# A nanobody against a helix-turn-helix protein

## The starting interface

The starting design is a nanobody (VHH) that lies against a helix-turn-helix protein, using a face of its framework as well as its CDR loops. The target sequence may be one domain of that protein.

Target: MSEFPERLRRLRENMRPVRSMTVTSQLMGLHPDMLRRYERGEVEPSMGALYKIADYYGVSTDYLMGRTNFPFVHRL

Starting design: EVQLVESGGGLVQPGRSLTLSCAASGFSVSTNALGWYRQAPGKQRELVAAIKGERTYYADSVKGRFTISRDNAKNSIYLQMNSLRPEDTALYYCAALLGSTSDLYWGQGTQVTVSS

The two are predicted to dock like this:
Amino acid sequence: MSEFPERLRRLRENMRPVRSMTVTSQLMGLHPDMLRRYERGEVEPSMGALYKIADYYGVSTDYLMGRTNFPFVHRL
Amino acid sequence: EVQLVESGGGLVQPGRSLTLSCAASGFSVSTNALGWYRQAPGKQRELVAAIKGERTYYADSVKGRFTISRDNAKNSIYLQMNSLRPEDTALYYCAALLGSTSDLYWGQGTQVTVSS
């Protein structure tokens, strides 16, 4: 989880168009303030929130947690 | 600056074909993993196809119908979509994984609509 805040921020900033933390949080189905807290390392996500974040970006939870540097669900 | 620019989307009838293109700049397609995601309204974003080196991946829903390819000279990847179905309707995004940072980058997407 130590890499989670930074990886999360970069995923959002690399999207096109770039959206605010508040808008992105809402699109994930989370409370508007939650993504900001996650990106700043203020709180850790619940398993439910982690699932919503992973689904929003289309990446594996292993990538979000820093257990792999490869974001695709299936290996190449 | 890393950029991915998709093109080739449009409105087509079921059973027809389209080719999507993704022009990359700021990095080389030959040395990085790239892929196509799609997102239909109200649905989650899903990986449709990916390519790294000589290896490819396809989602089960598109195997045998879609083909991903890479042109290193044009620094581009393509998605050949055959036998299109209404359920293929989505916004299609080019994505790239830069090995140096392990960051995923996205284009703005190109709309594909399959309807009678």

Residues are numbered sequentially along each chain, not by an antibody scheme. All structures and binding changes here are computed predictions, not laboratory measurements.

In the binder's CDR3, Asp103 forms a salt bridge with target Arg10, Leu104 rests on target Leu11 and Pro71, and Tyr105 lies against target Asn14. Binder Leu97 meets the target loop at Phe70 and Pro71. Further along that loop, target Phe72 touches binder Tyr37, Leu47 and Ala50, while Tyr57 and Arg55 of CDR2 reach target His74 and Leu76, respectively.

Each round makes one or more replacements in the best design so far and is judged against it.

## CDR3 and its partners

Round 1. With p.Asp103Ser, in CDR3, the binder's predicted hold on the target loosens. The aspartate lies against target Arg10 and pairs with its positive charge, whereas the serine variant cannot be placed on the target with confidence. Serine is shorter and neutral, so the missing salt bridge is a likely cause. Asp103 stays.

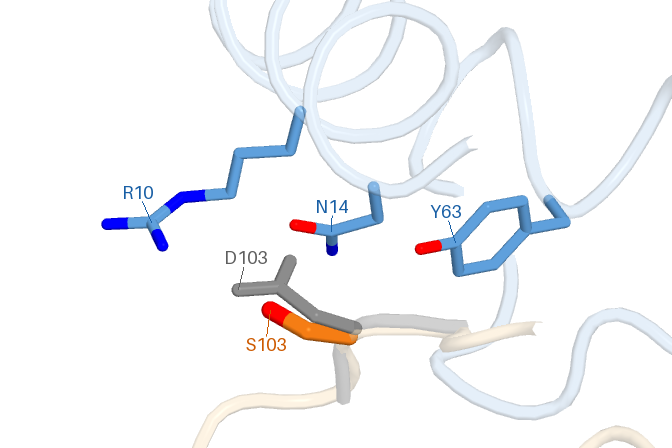
The site of p.Asp103Ser, with the old side chain in gray, the new one in orange, and target Arg10, Asn14 and Tyr63 in blue. Throughout, dashed lines are the polar contacts of just the one model drawn; some don't hold up in repeat predictions, and the text doesn't count them.

Round 2. Computed affinity following p.Tyr105Arg, also in CDR3, turns out lower. Tyrosine rests against target Asn14; with arginine, no reliable binding arrangement emerges. A flat ring may suit this spot better than a flexible, charged chain, and Tyr105 is retained.

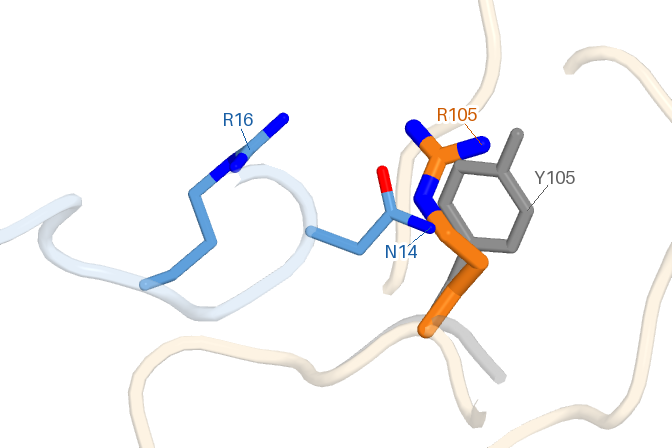
The p.Tyr105Arg variant laid onto the earlier design's pose, beside target Asn14 and Arg16.

Round 3. Modelled binding by the CDR3 variant p.Leu97Asp/p.Thr101Asn/p.Ser102Asn trails that of the best design so far. Beforehand, binder Leu97 touches target Phe70 and Pro71, Thr101 has no steady partner, and Ser102 meets target Asn69 while its backbone hydrogen-bonds to target Tyr63. The variant's contacts are uncertain. A charge beside nonpolar rings could be costly, but no single replacement can be blamed. None is carried forward.

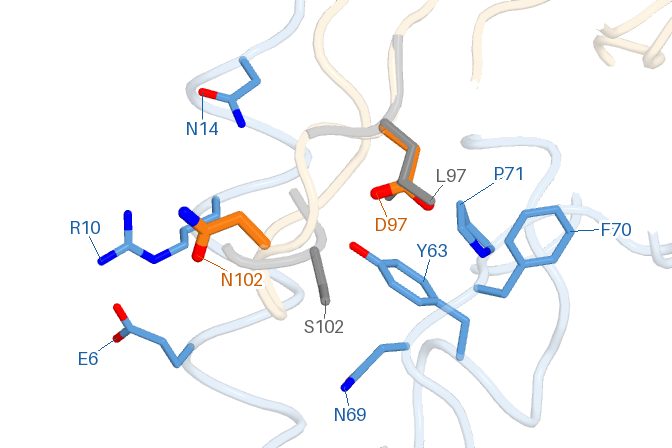
The p.Leu97Asp/p.Ser102Asn replacements laid onto the earlier design's pose, near target Tyr63, Asn69, Phe70 and Pro71.

Round 4. By the model's reckoning, the p.Leu104Thr variant is a weaker binder than the best design so far. This CDR3 leucine spans target Leu11 and Pro71, and its backbone hydrogen-bonds to target Asn14. The threonine variant has no dependable placement. A shorter, more polar side chain probably fills the hydrophobic space between helix and loop less well, and the starting design stands.

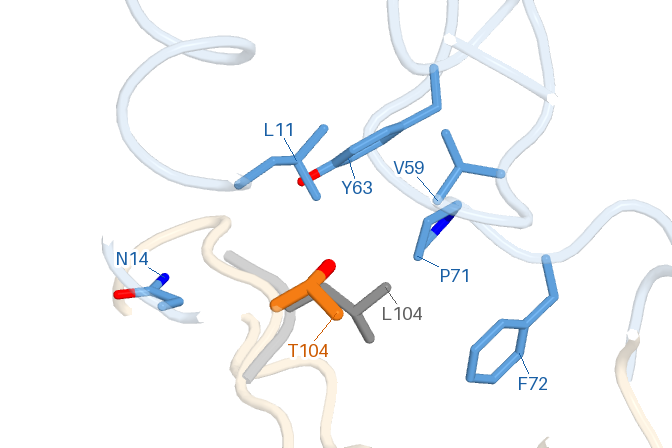
The p.Leu104Thr variant superposed on the earlier design's pose, with target Leu11, Asn14, Pro71 and Phe72.

## The CDRs along the target's C-terminal loop and Asn14

Round 5. With p.Tyr57Ser, in CDR2, the predicted grip on the target tightens greatly. Serine touches and hydrogen-bonds to target His74, just as tyrosine does. The differences lie in the framework: binder Leu47 now rests on target Val73 and His74 and gains a backbone hydrogen bond to His74, while binder Gln44 loses its hydrogen bond to target Asp55. The smaller side chain seems to let the target loop settle closer while preserving the polar contact. Ser57 is carried forward.

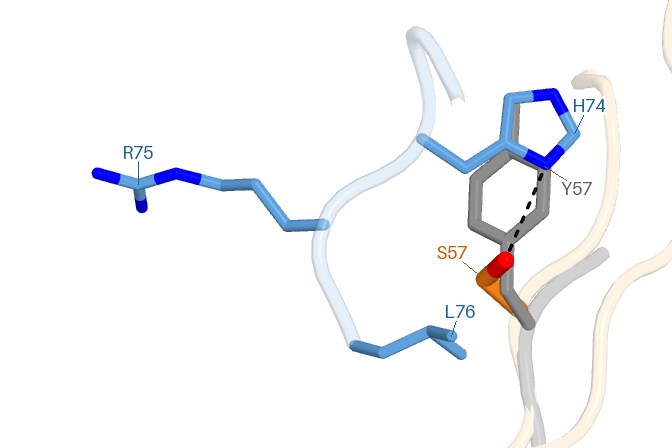
The site of p.Tyr57Ser, with target His74, Arg75 and Leu76.

Round 6. Expected affinity following p.Tyr105Ser, in CDR3, turns out much lower. The ring that lies on target Asn14 is gone, and the model finds no convincing way to seat the variant. Serine offers a hydroxyl too, which suggests that the ring is the useful part of this tyrosine. Tyr105 stays.

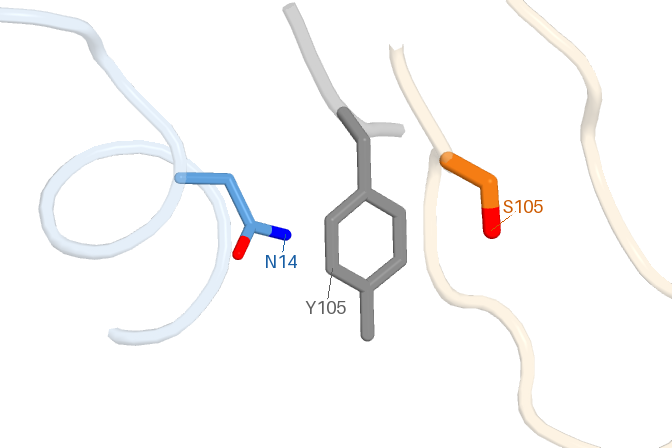
The p.Tyr105Ser replacement next to target Asn14.

Round 7. Predicted binding by the p.Gly35Lys/p.Leu97Phe/p.Ser102Lys variant falls far behind that of the best design so far. Gly35, in CDR1, only grazes target Phe72; in CDR3, Leu97 meets target Phe70 and Pro71, and Ser102 meets target Tyr63 and Asn69. No trustworthy contacts can be assigned afterwards. Every replacement adds bulk and the lysines add charge, so crowding or buried charge is plausible, though the effects cannot be separated. The set is dropped.

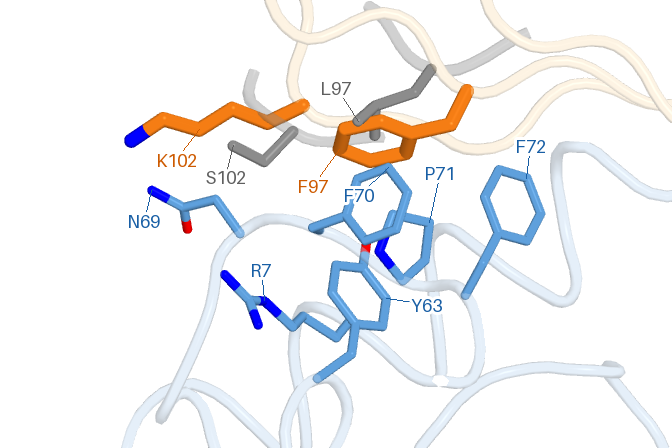
The p.Leu97Phe/p.Ser102Lys replacements, with target Tyr63, Asn69, Phe70, Pro71 and Phe72.

Round 8. The model rates the CDR3 variant p.Leu97Val a much stronger binder than the best design so far. Leucine contacts target Phe70 and Pro71, whereas valine contacts Pro71 and Phe72. Binder Ala33 takes over the contact with Phe70, binder Gln44 reaches target Tyr56, and binder Trp106 settles against target Asn14. Valine is still hydrophobic but is a carbon shorter, which may allow the surrounding surfaces to fit more closely. Val97 joins Ser57.

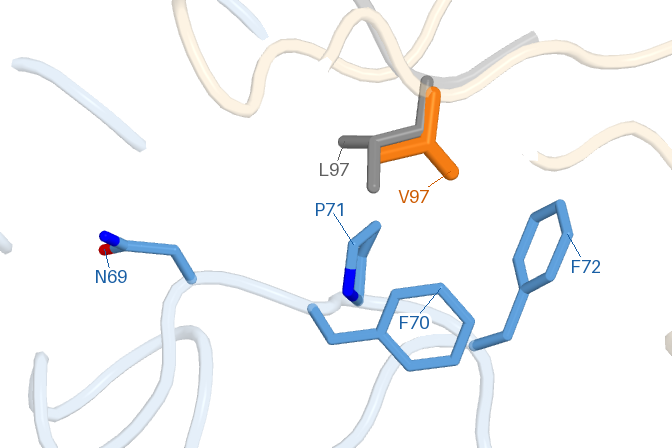
The site of p.Leu97Val, with target Asn69, Phe70, Pro71 and Phe72.

Round 9. With p.Ala33Trp, in CDR1, the modelled hold loosens. Alanine touches target Phe70, and tryptophan extends to Phe72 and Leu76 as well. New hydrogen bonds link binder Ser57 to the backbone of target Arg75, and the backbone of binder Thr101 to target Arg7. However, binder Gln44, Leu47 and Ala50 lose their respective contacts with target Tyr56, Val73 and Leu76. The large ring may gain its contacts at the expense of the wider fit. Ala33 is kept.

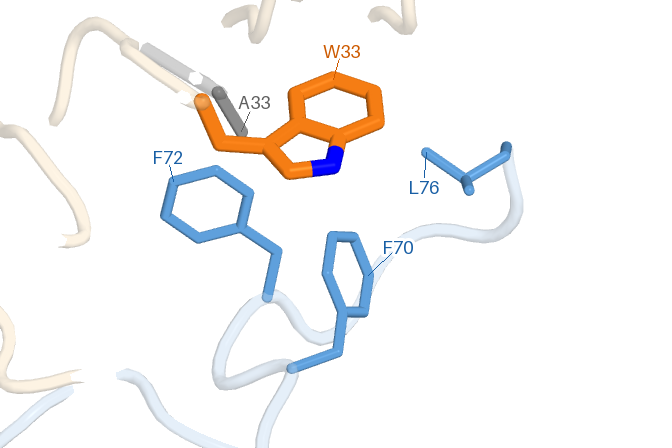
The p.Ala33Trp replacement among target Phe70, Phe72 and Leu76.

Round 10. Computed affinity following p.Val97Trp, in CDR3, turns out far lower. Valine sits against target Pro71 and Phe72, while the tryptophan variant lacks a reliable position on the target. Since valine also outperforms leucine, the likely reading is that space here is limited. Val97 remains.

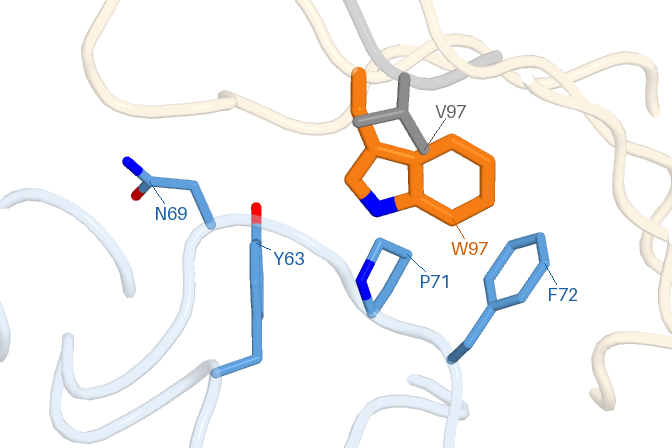
The site of p.Val97Trp, with target Tyr63, Asn69, Pro71 and Phe72.

Round 11. Predicted binding by the CDR3 variant p.Tyr105Asn trails that of the best design so far by a wide margin. Asparagine only brushes target Asn14, where tyrosine lies against it, and binder Arg55 loses its contact with target Leu76. Arginine, serine and asparagine all fall short here, pointing to a need for tyrosine's broad aromatic face. The replacement is discarded.

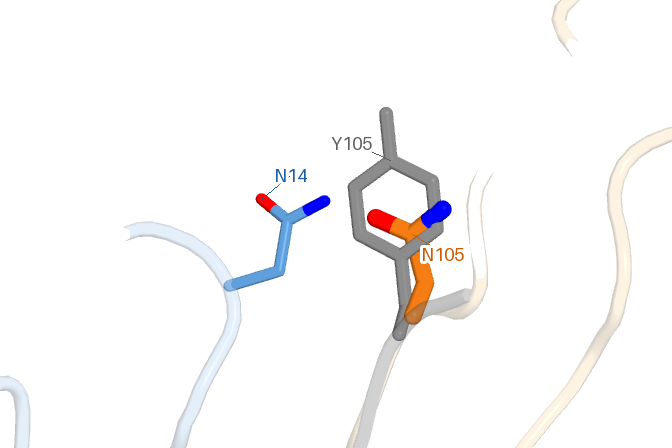
The p.Tyr105Asn replacement beside target Asn14.

## CDR2 near target Leu76, and CDR3 near the target's helices

Round 12. By the model's reckoning, the CDR2 variant p.Arg55Lys is about as good a binder as the best design so far. Either side chain leans on target Leu76, presumably because both offer a long aliphatic stem. Binder Asp103 loses its close packing with target Arg10, without evident cost. With no clear gain, the design is left as it is.

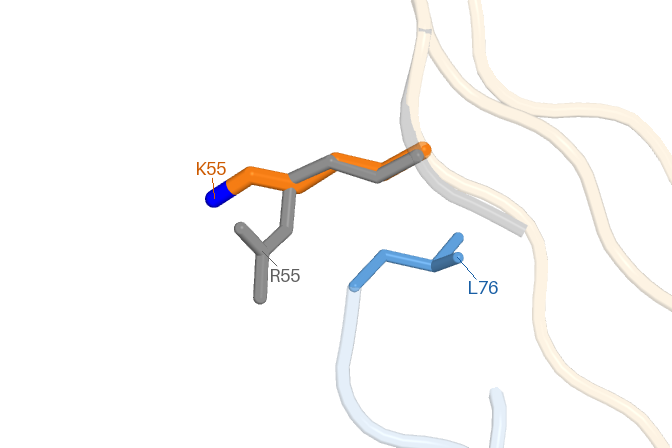
The site of p.Arg55Lys, with target Leu76.

Round 13. With p.Ile51Met/p.Arg55Lys/p.Ser102Asn, the predicted hold tightens. In CDR2, Met51 skims target Leu76 as isoleucine does, and Lys55 touches it more lightly than arginine. In CDR3, Asn102 preserves serine's backbone hydrogen bond to target Tyr63 and its contact with target Asn69. Framework Arg45 gives up a hydrogen bond to the backbone of target Arg16 and comes to rest on target Tyr57.

These contacts do not clearly explain the gain. Lys55 alone makes little difference, but that does not tell us which replacement matters in combination. All three are carried forward.

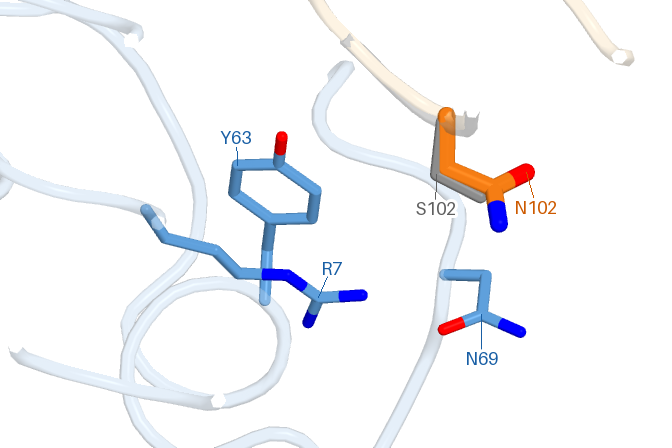
The p.Ser102Asn replacement, with target Arg7, Tyr63 and Asn69.

Round 14. Modelled affinity following p.Asp103Gly, in CDR3, turns out lower. The salt bridge and packing with target Arg10 disappear, leaving glycine in faint contact with target Tyr63. The backbone of binder Thr101 picks up a hydrogen bond to Arg10, and binder Arg45 leaves target Tyr57. As with serine at this position, losing the negative charge is the probable cost, and the new hydrogen bond apparently does not repay it. Asp103 is retained.

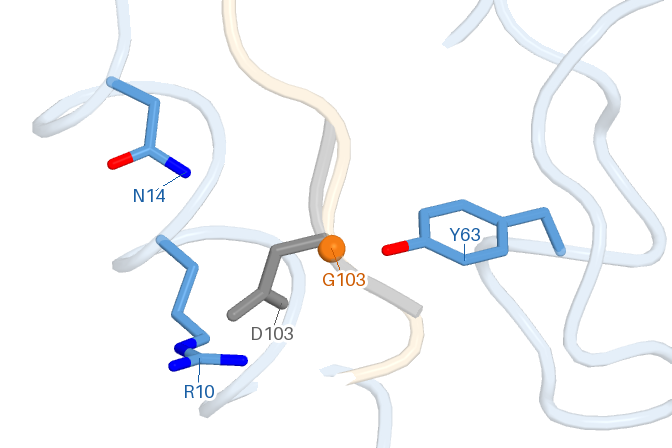
The site of p.Asp103Gly, with target Arg10, Asn14 and Tyr63.

## Around target Phe72, His74 and Leu76

Round 15. Computed binding by the p.Tyr58Gln/p.Asn102Tyr/p.Leu104Met variant lags behind that of the best design so far. Position 58, in CDR2, hardly reaches target His74 with either residue, and Tyr102 keeps the CDR3 contacts with target Tyr63 and Asn69. Met104 retains the backbone hydrogen bond to target Asn14 and the contacts with Pro71 and Phe72, but trades target Leu11 for Val59. Binder Ala50 also parts from target Leu76, and binder Trp106 from target Tyr57. Methionine may fit less well than branched leucine, although this round does not isolate it. The set is not kept.

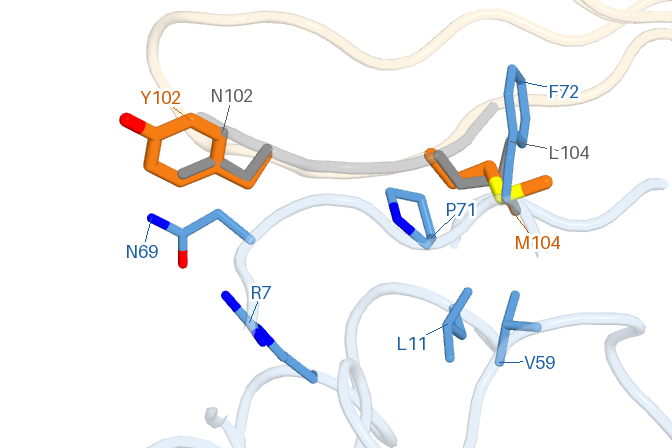
The p.Asn102Tyr/p.Leu104Met replacements, with target Leu11, Val59, Asn69, Pro71 and Phe72.

Round 16. The model makes the CDR1 variant p.Gly35Gln a much weaker binder than the best design so far. Glutamine lies against target Phe72, which glycine scarcely reaches. Meanwhile, binder Leu47 loses its contact with target Val73 and its backbone hydrogen bond to His74, and binder Arg45 loses target Tyr57. A long side chain here probably pushes the target loop away from the framework, a reading that also fits the earlier variant containing Lys35. Gly35 stays.

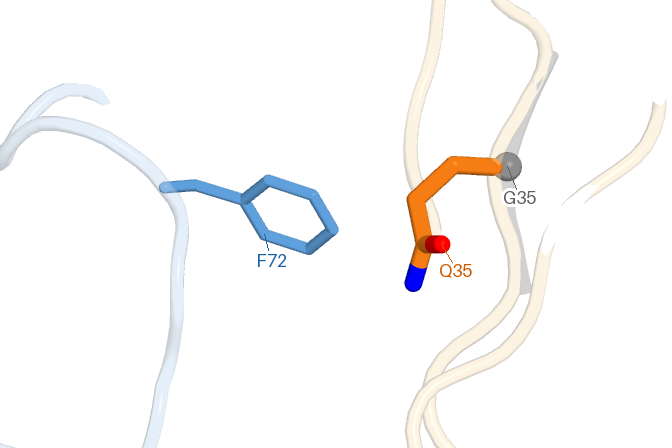
The p.Gly35Gln replacement beside target Phe72.

Round 17. With p.Thr56Ser, in CDR2, the predicted hold is essentially unchanged. Both residues make only glancing contact with target Leu76, so threonine's extra methyl group appears to contribute little. Thr56 is left in place.

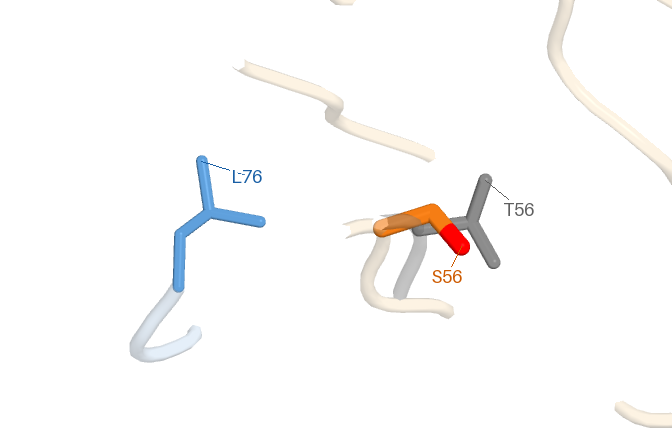
The site of p.Thr56Ser, with target Leu76.

## The whole interface

The best design overall carries p.Ile51Met/p.Arg55Lys/p.Tyr57Ser/p.Leu97Val/p.Ser102Asn. It is predicted to bind far better than the starting design, and its interface is modelled with confidence.

Final design: EVQLVESGGGLVQPGRSLTLSCAASGFSVSTNALGWYRQAPGKQRELVAAMKGEKTSYADSVKGRFTISRDNAKNSIYLQMNSLRPEDTALYYCAAVLGSTNDLYWGQGTQVTVSS

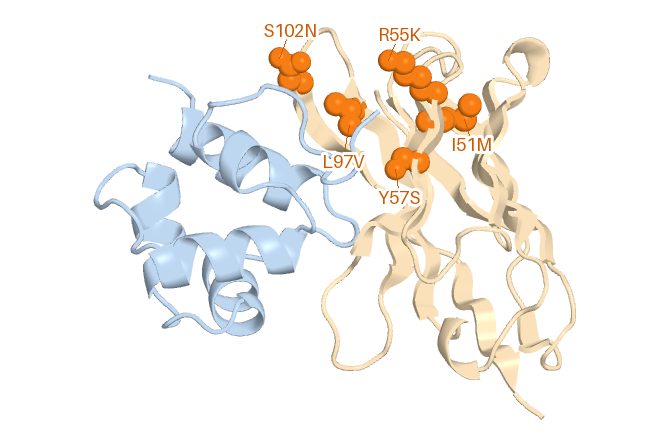
The whole final complex, with the target in pale blue, the binder in pale orange, and side chains that differ from the start as orange spheres.

What does this target want from a binder? Along the helix bearing target Arg10, Leu11 and Asn14, the predictions favor an acidic, an aliphatic and an aromatic residue in succession: binder Asp103 for the salt bridge, Leu104 to span helix and loop, and Tyr105 to cover Asn14. Framework Tyr37, Leu47 and Trp106 supply much of the remaining contact, though no round tests them.

Along the target loop from Phe70 to Leu76, the predictions favor compact binder side chains. The largest computed gains come from a small hydrophobic residue, Val97, against target Pro71 and Phe72, and a small hydrogen-bonding one, Ser57, at target His74. Binder Ala33 and Gly35 likewise fare better than the larger residues tried. Conservative replacements are tolerated at binder positions 55 and 56, and position 102 keeps its backbone hydrogen bond as serine, asparagine or tyrosine.

The predictions argue against removing the charge at binder position 103, putting a short polar residue at 104, or giving up the ring at 105. They also disfavor bulk at 33, 35 and 97, even where a larger side chain itself touches more of the target.